# Shaping a helical minibinder to the surface of Csl4

The surface covered by this minibinder was a largely nonpolar patch of loops and neighboring strands, interspersed with charged side chains. It belonged to the target, the exosome complex component Csl4 of Archaeoglobus fulgidus.

Target sequence: MRFVMPGDRIGSAEEYVKGEGVYEEGGELFAAVAGKLIIKDRVAKVESISPIPEIVKGDVVLGRVVDLRNSIALIEVSSKKGENRGPSNRGIGILHVSNVDEGYVKEISEAVGYLDILKARVIGDNLRLSTKEEEMGVLRALCSNCKTEMVREGDILKCPECGRVEKRKISTDYGKGEW

Starting binder, 81 residues: SELEALAKMAVFLYENGPDLDTLKDIIKGLKKIVKKSKSKEAKELFKEAEKIAKELKKGDEEGFKEAMRLLFMTAYILMEE

Backbone model:
């Protein structure tokens, strides 16, 4: 088992194909990150302690609502909870109104709001998302009037500054700081 | 986690050079965790890292980097277990 540190020479670019965590300079391959060196089928890869997550169907992701339409919220997807770096690409996920809750929801704005932080499951290609599960949904919402973080009271959110009441598909983890 | 933080600190020192306070923090933190671990490999790596760190002389860049590598490896193995 071989461990490498950033800048360690791995070998010649003529002998190996660079993989994740490896960069090429002057015909030579080097470790870009610290980790375990894996060479398989001539591909040199470094497994770091905090790998950039690959996001696939079935994964749970965190995201921020960056655009809100009638039936669709566009979600800027970030790394999984507790990661100190984002995914290899910060893709835009799509949360369709049919996937926000178990029951019927007429408009997406009944379930999520602009700049909400939410937790969602990836249910299909191209970051198609669902918040139907109880654990999924809004984790933090700002009051649309005064931008104060709203607090959960039962099935509604209430602004502690102005008293505004708003509805969301609220995650069971709302307000716990787990994002 | 504490192990992830300690590993990243070792990599930081590897790239940026010695900092005695940071080195002491890494060793203290890992020692506590290694003591409770069942991993013989982690214990051996940590013991060697401590030996190198204790015997370091001023300007021994290669020795310092080797100690940081071993501390990183120790943390990495402990995270897998």
């Amino acid at each position: 088992m071989r461990f490498v540190m950033p800048g360690d020479r791995i070998g010649s670019a003529e002998e190996y194909v660079k993989g994740e965590g490896v960069y090429e300079e002057g015909g030579e391959l080097f470790a870009a990150v610290a980790g375990k060196l894996i060479i398989k089928d001539r591909v040199a890869k470094v497994e770091s302690i905090s790998p950039i997550p690959e996001i696939v169907k079935g994964d749970v992701v965190l995201g921020r609502v960056v655009d809100l339409r009638n039936s669709i919220a566009l979600i800027e997807v970030s790394s999984k909870k507790g990661e100190n770096r984002g995914p290899s690409n910060r893709g835009i996920g799509i949360l369709h109104v049919s996937n926000v809750d178990e029951g019927y929801v007429k408009e997406i704005s009944e379930a999520v709001g602009y700049l909400d932080i939410l937790k969602a499951r990836v249910i299909g290609d191209n970051l198609r998302l669902s918040t139907k599960e109880e654990e999924m949904g809004v984790l933090r919402a700002l009051c649309s009037n005064c931008k104060t973080e709203m607090v959960r009271e039962g099935d509604i959110l209430k602004c502690p500054e102005c008293g505004r009441v708003e509805k969301r598909k609220i995650s069971t983890d709302y307000g716990k700081g787990e994002w | 986690s504490e192990l992830e933080a300690l590993a990243k600190m070792a990599v930081f020192l590897y790239e940026n050079g010695p900092d005695l306070d940071t080195l002491k923090d890494i060793i203290k933190g890992l020692k506590k965790i290694v003591k409770k671990s069942k991993s013989k490999e982690a214990k051996e790596l940590f013991k060697e890292a401590e030996k190198i760190a204790k015997e370091l002389k001023k300007g021994d860049e290669e020795g310092f980097k080797e100690a940081m590598r071993l501390l990183f490896m120790t943390a990495y193995i402990l995270m897998e277990e």

All structures and outcomes below were computed, and none was confirmed by experiment. The starting binder met the target through helices 1 and 4. Each mutant was made from, and compared with, the best design up to that point, called the parent sequence.

## Helix 4 and the periphery

The first mutant combined Met73→Leu + Tyr76→Leu in binder helix 4. Both original residues lay against target Phe3, and the tyrosine also touched target Lys36 and Ile49 and hydrogen-bonded to the backbone of Glu47. Predicted affinity was about the same, and the parent sequence stayed. Both leucines touched only Phe3, and the binder shifted, losing the salt bridge from its Glu80 to target Lys36. New contacts with target Asn126 and Arg69 may have compensated.

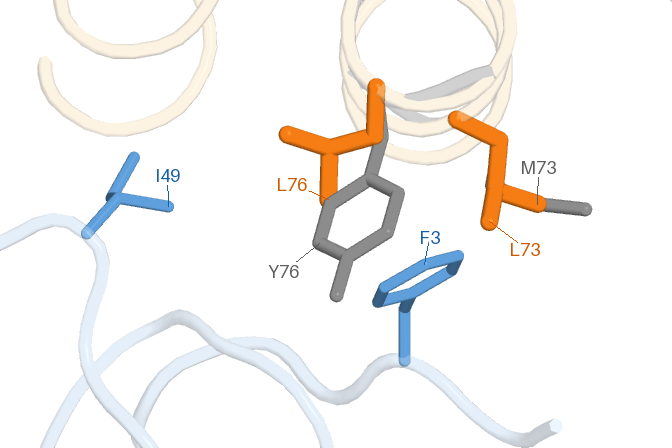
Met73→Leu + Tyr76→Leu near target Phe3 and Ile49, with old side chains gray, new ones orange and target residues blue. Only one of the repeated predictions is pictured each time, with dashes for its possible hydrogen bonds; the text counts only contacts that most of the models share.

In helix 1, Glu4→Gln replaced a residue that only grazed target Ile49 and Ser50. The mutant scored level with the parent sequence and was not kept. Glutamine hydrogen-bonded to Ser50, a bond that perhaps offered little advantage over bonding to water.

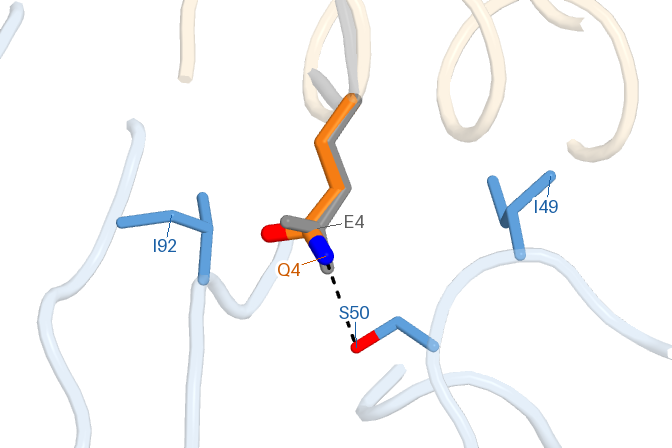
Glu4→Gln beside target Ile49, Ser50 and Ile92.

Leu20→Glu altered a helix 2 position with no lasting target contact. Predicted binding was essentially unchanged, and leucine remained. The glutamate found no steady partner either, which probably explained the indifference.

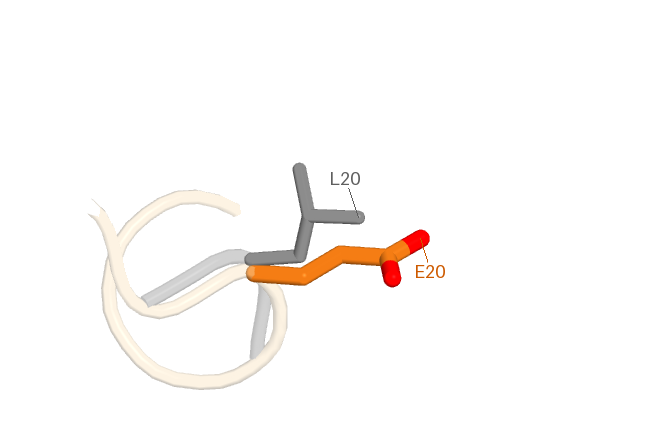
Leu20→Glu, with no target residue near enough to draw.

Phe72→Tyr added a hydroxyl to a helix 4 ring that rested on target Met5, Ala34, Gly35 and Ile49. The replacement was expected neither to help nor to hurt and was set aside. Tyrosine kept those contacts and hydrogen-bonded to the backbones of Ala34 and Ile49 as the binder shifted. The cost of stripping water from the hydroxyl may have canceled the gain.

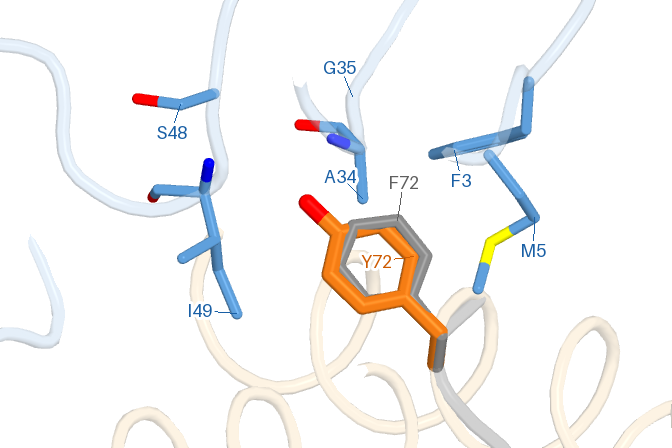
Phe72→Tyr among target Met5, Ala34, Gly35 and Ile49.

Arg69→Leu + Met79→Val also changed helix 4. Binder Arg69 had touched target Met5, hydrogen-bonded to the backbone of Phe3 and formed a salt bridge with Asp8, while binder Met79 lay on target Ile49. This mutant scored about even and was not carried forward. Leucine retained only Met5, and valine still reached Ile49. In the shifted complex, a salt bridge between binder Glu15 and target Arg128 possibly offset the lost polar bonds.

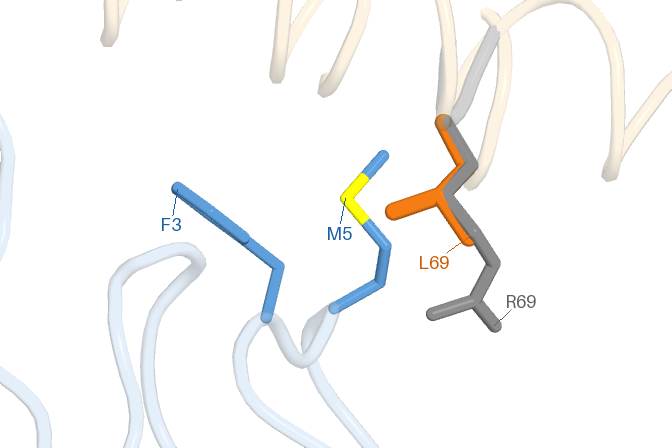
Binder Arg69→Leu next to target Phe3 and Met5.

## The target-facing side of helix 1

Val11→Glu put a carboxylate where valine had contacted target Pro6 and Ala34. Predicted affinity was higher, and this mutant became the parent sequence. Glutamate preserved both contacts and added a hydrogen bond to the Ala34 backbone. Its methylene groups probably stood in for valine while its tip accepted a bond from the loop's amide. Binder Lys8, Met9 and Phe12 also gained contacts with target Ile92, Arg69 and Ile72, respectively.

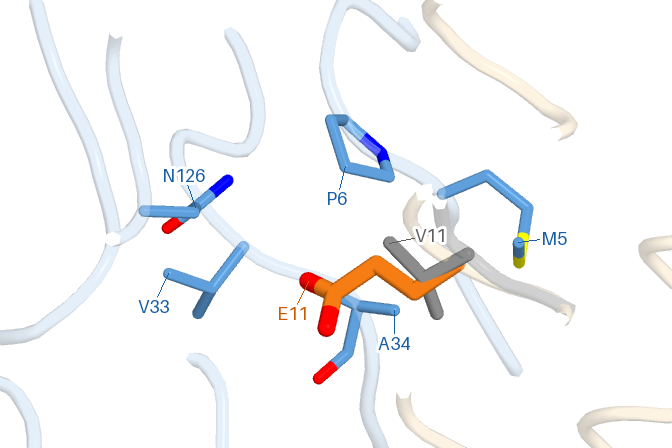
Val11→Glu near target Pro6, Val33, Ala34 and Asn126.

Glu4→Leu + Lys8→Val removed two charges from the same helix. Glu4 had brushed target Ile49, Ser50 and Ile92, while Lys8 hydrogen-bonded to Ser50 and touched Ile92. The mutant was predicted to bind more tightly, and both replacements joined the parent sequence. Leucine settled against Ile49, Ser50 and Ile92, and valine against target Ile92 and Ile94. Target Arg69 exchanged its salt bridge with binder Glu2 for one with Asp25. Nonpolar side chains likely suited these isoleucines better, although neither replacement was tested alone.

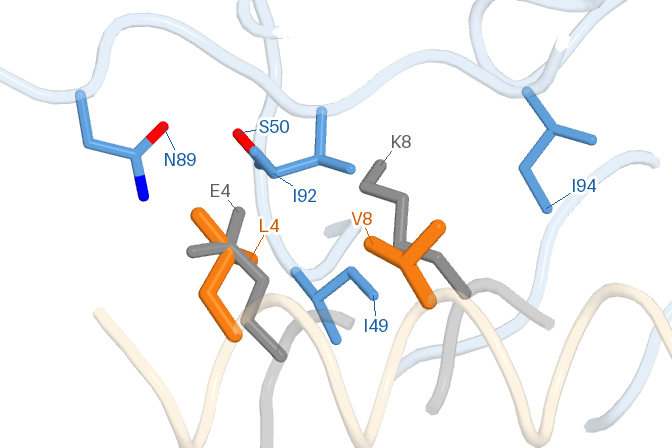
Glu4→Leu + Lys8→Val facing target Ile49, Ser50, Ile92 and Ile94.

## The patch around target Phe3 and Ile49

Tyr76→Trp enlarged the helix 4 ring that touched target Phe3, Gly35, Lys36 and Ile49 and bonded to the Glu47 backbone. It was predicted to stabilize the complex and was carried forward. Tryptophan gave up the hydrogen bond but kept the other neighbors and added target Ser48. Its broader face apparently outweighed both that loss and the loss of the salt bridge between binder Arg69 and target Asp8.

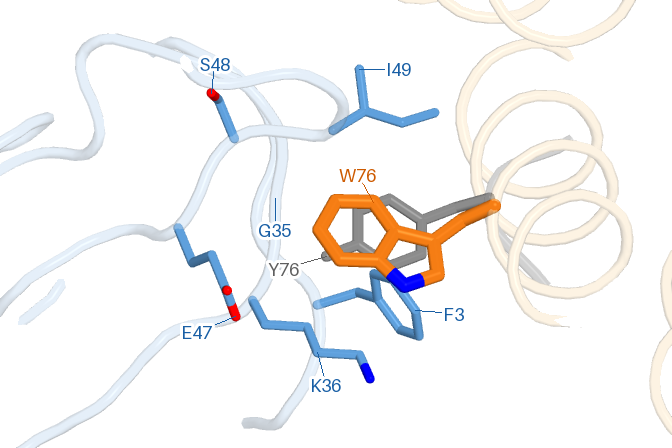
Tyr76→Trp amid target Phe3, Gly35, Lys36, Glu47, Ser48 and Ile49.

One turn away, Met73→Phe replaced a flexible side chain resting on target Phe3. The mutant scored below the parent sequence and was dropped. The ring reached both Phe3 and Met5 of the target, so the contacts did not explain the decline; a rigid ring may have fitted less comfortably.

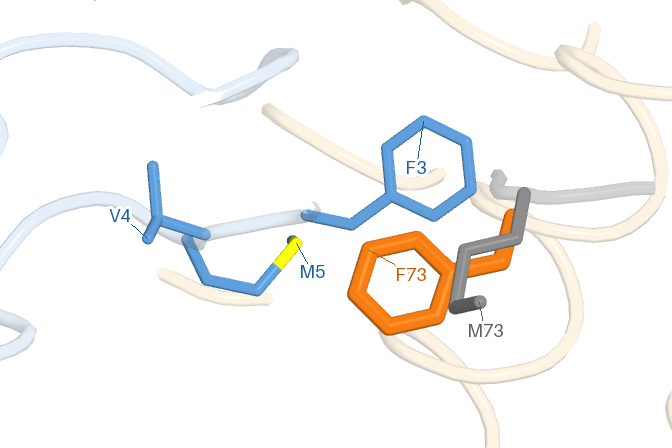
Met73→Phe alongside target Phe3, Val4 and Met5.

Phe72→Tyr recurred in the current parent sequence, where phenylalanine still touched target Met5, Ala34, Gly35 and Ile49. Predicted affinity was lower, so phenylalanine stayed. The same backbone hydrogen bonds formed as before, but binder Trp76 lost contact with target Gly35. The hydroxyl had brought no net benefit in either background, and here it may have disturbed the larger neighboring ring.

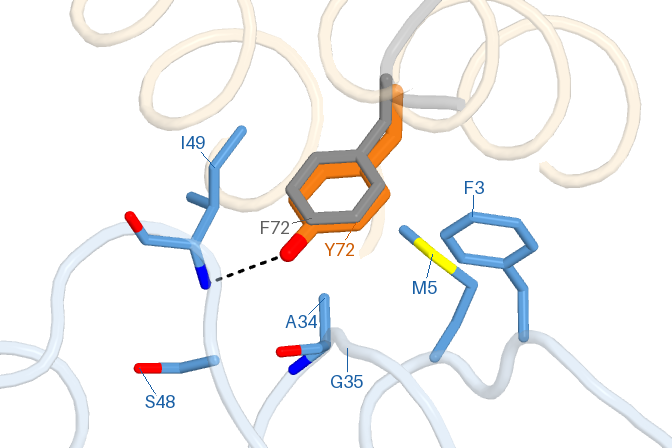
Phe72→Tyr with target Phe3, Met5, Ala34, Gly35 and Ile49.

## Where helices 1 and 4 meet the target

Ala7→Leu + Glu11→Ala changed two helix 1 residues. Ala7 had scarcely reached target Ile49, whereas Glu11 touched target Pro6 and Ala34 and bonded to the latter's backbone. The pair was expected to hurt greatly and was rejected. The binder could not be placed reliably, leaving its contacts unknown. Crowding by leucine, loss of the hydrogen bond, or both could have been responsible.

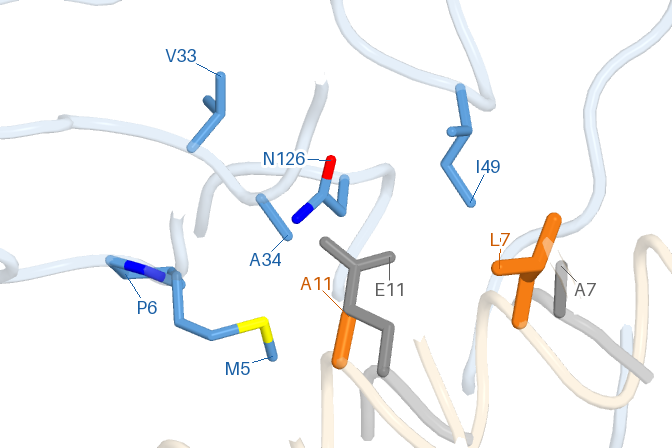
Ala7→Leu + Glu11→Ala near target Pro6, Ala34 and Ile49.

In Phe12→Tyr + Ala75→Ser, the original helix 1 ring had lain against target Ile72, Ile94, His96 and Arg128, while the helix 4 alanine had no persistent target partner. This mutant scored far below the parent sequence and was discarded. Tyrosine kept only the two isoleucines, and serine made no steady contact. The added hydroxyls might have displaced the ring or unsettled the binder's own packing, but their effects could not be separated.

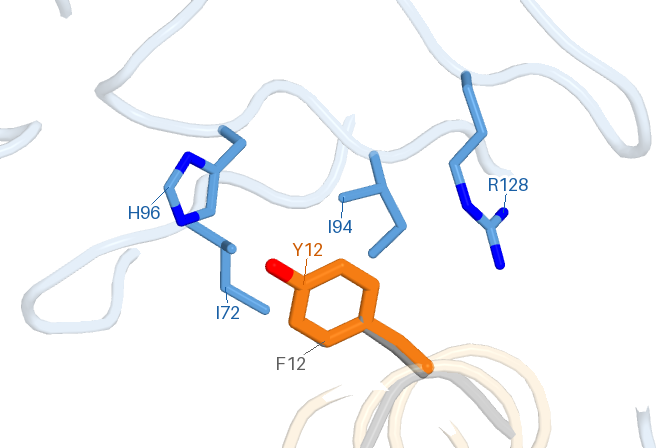
Phe12→Tyr beside target Ile72, Ile94, His96 and Arg128.

Met73→Tyr again replaced the methionine on target Phe3. Much weaker binding was predicted, and the parent sequence stood. Tyrosine touched target Phe3 and Met5 and hydrogen-bonded to the Phe3 backbone. However, binder Leu4 lost target Ser50 and Ile92, and binder Glu15 lost its salt bridge to target Arg128. Accommodating the ring seemed to cost contacts along helix 1.

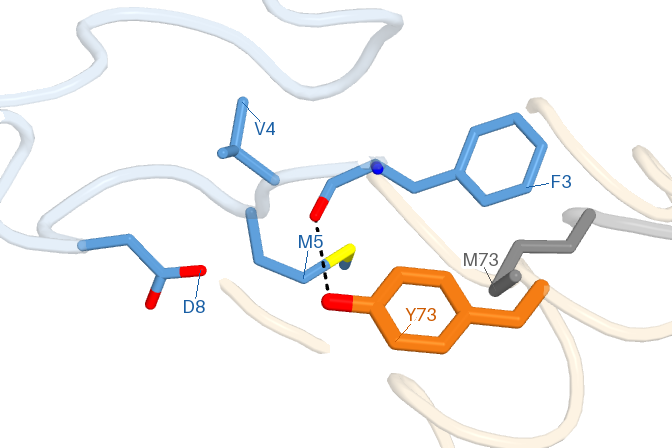
Met73→Tyr near target Phe3, Val4, Met5 and Asp8.

Val8→Tyr exchanged the small, branched helix 1 residue on target Ile92 and Ile94 for an aromatic one. It was predicted to destabilize the complex severely and was not adopted. No dependable binding arrangement emerged. Since flexible lysine had also been accommodated here, the ring's rigid bulk was a plausible cause.

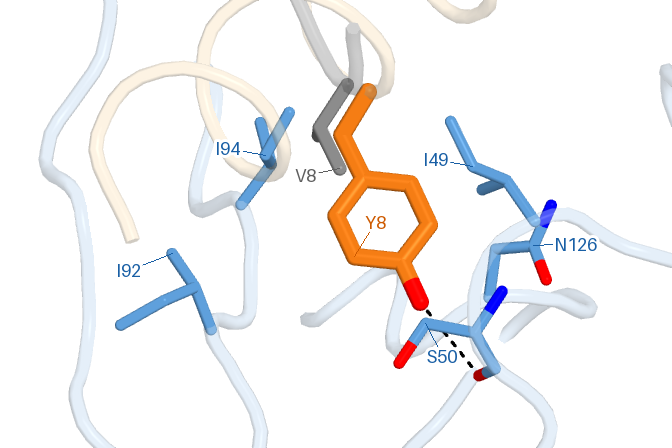
Val8→Tyr facing target Ile49, Ser50, Ile92, Ile94 and Asn126.

Met73→Ser shortened the helix 4 side chain that met target Phe3. Predicted affinity was far lower, and methionine was retained. Serine still touched Phe3, but binder Glu11 lost its bond to target Ala34, and binder Leu4 and Tyr14 parted from target Ser50 and Pro6, respectively. Together with the earlier leucine and aromatic mutants, this suggested that a medium-sized aliphatic residue seated the binder best.

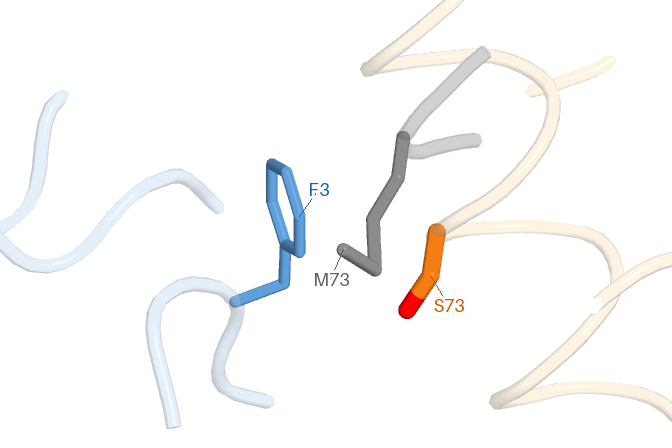
Met73→Ser beside target Phe3.

Phe12→Asp + Tyr14→Pro replaced two helix 1 rings. Phe12 had covered target Ile72, Ile94, His96 and Arg128, and Tyr14 had touched target Met5 and Pro6 and hydrogen-bonded to Asp8. The mutant scored far below the parent sequence and was abandoned. Its position on the target was too uncertain to assign contacts. Aspartate probably suited the isoleucines poorly, and proline may have distorted the helix, but neither was tested separately.

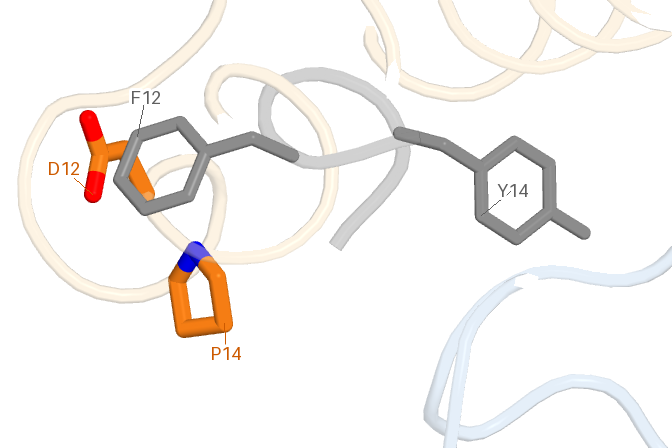
Phe12→Asp + Tyr14→Pro, with no target residue close enough to show.

## The whole interface

The best design carried Glu4→Leu + Lys8→Val + Val11→Glu + Tyr76→Trp. It scored far above the starting binder, and its interface was predicted with moderate confidence.

Final binder: SELLALAVMAEFLYENGPDLDTLKDIIKGLKKIVKKSKSKEAKELFKEAEKIAKELKKGDEEGFKEAMRLLFMTAWILMEE

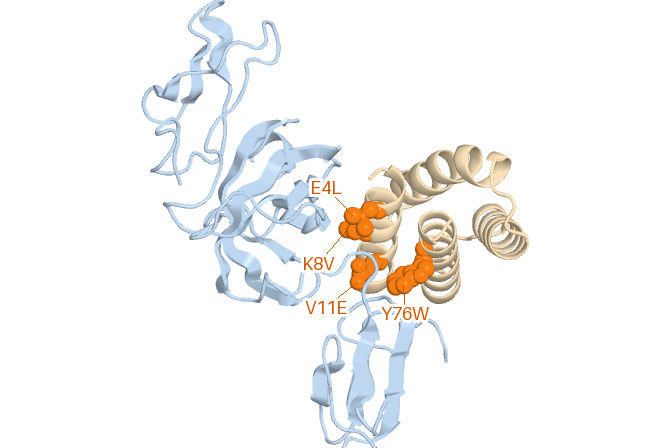
The final complex, with the target pale blue, the binder pale orange and the replaced side chains as orange spheres.

On binder helix 1, the predictions favored the aliphatic pair Leu4 and Val8 against target Ile49, Ile92 and Ile94, and a glutamate at position 11 that could reach the target's Ala34 backbone. Binder Phe12 and Tyr14 supplied aromatic contacts. On helix 4, they favored phenylalanine at 72, flexible methionine at 73 and broad tryptophan at 76, together covering target Phe3, Met5 and Ile49. Modeled salt bridges joined binder Glu15, Asp25 and Glu80 to target Arg128, Arg69 and Lys36, respectively, although these acids were never varied.

The predictions argued against rings or serine at binder position 73, tyrosine at 8 or 72, and the paired replacements that removed Glu11 or Phe12. An extra hydrogen bond was no guarantee of higher predicted affinity. Overall, they favored nonpolar side chains sized to their sites, with a polar group where it could bond without disturbing the surrounding packing.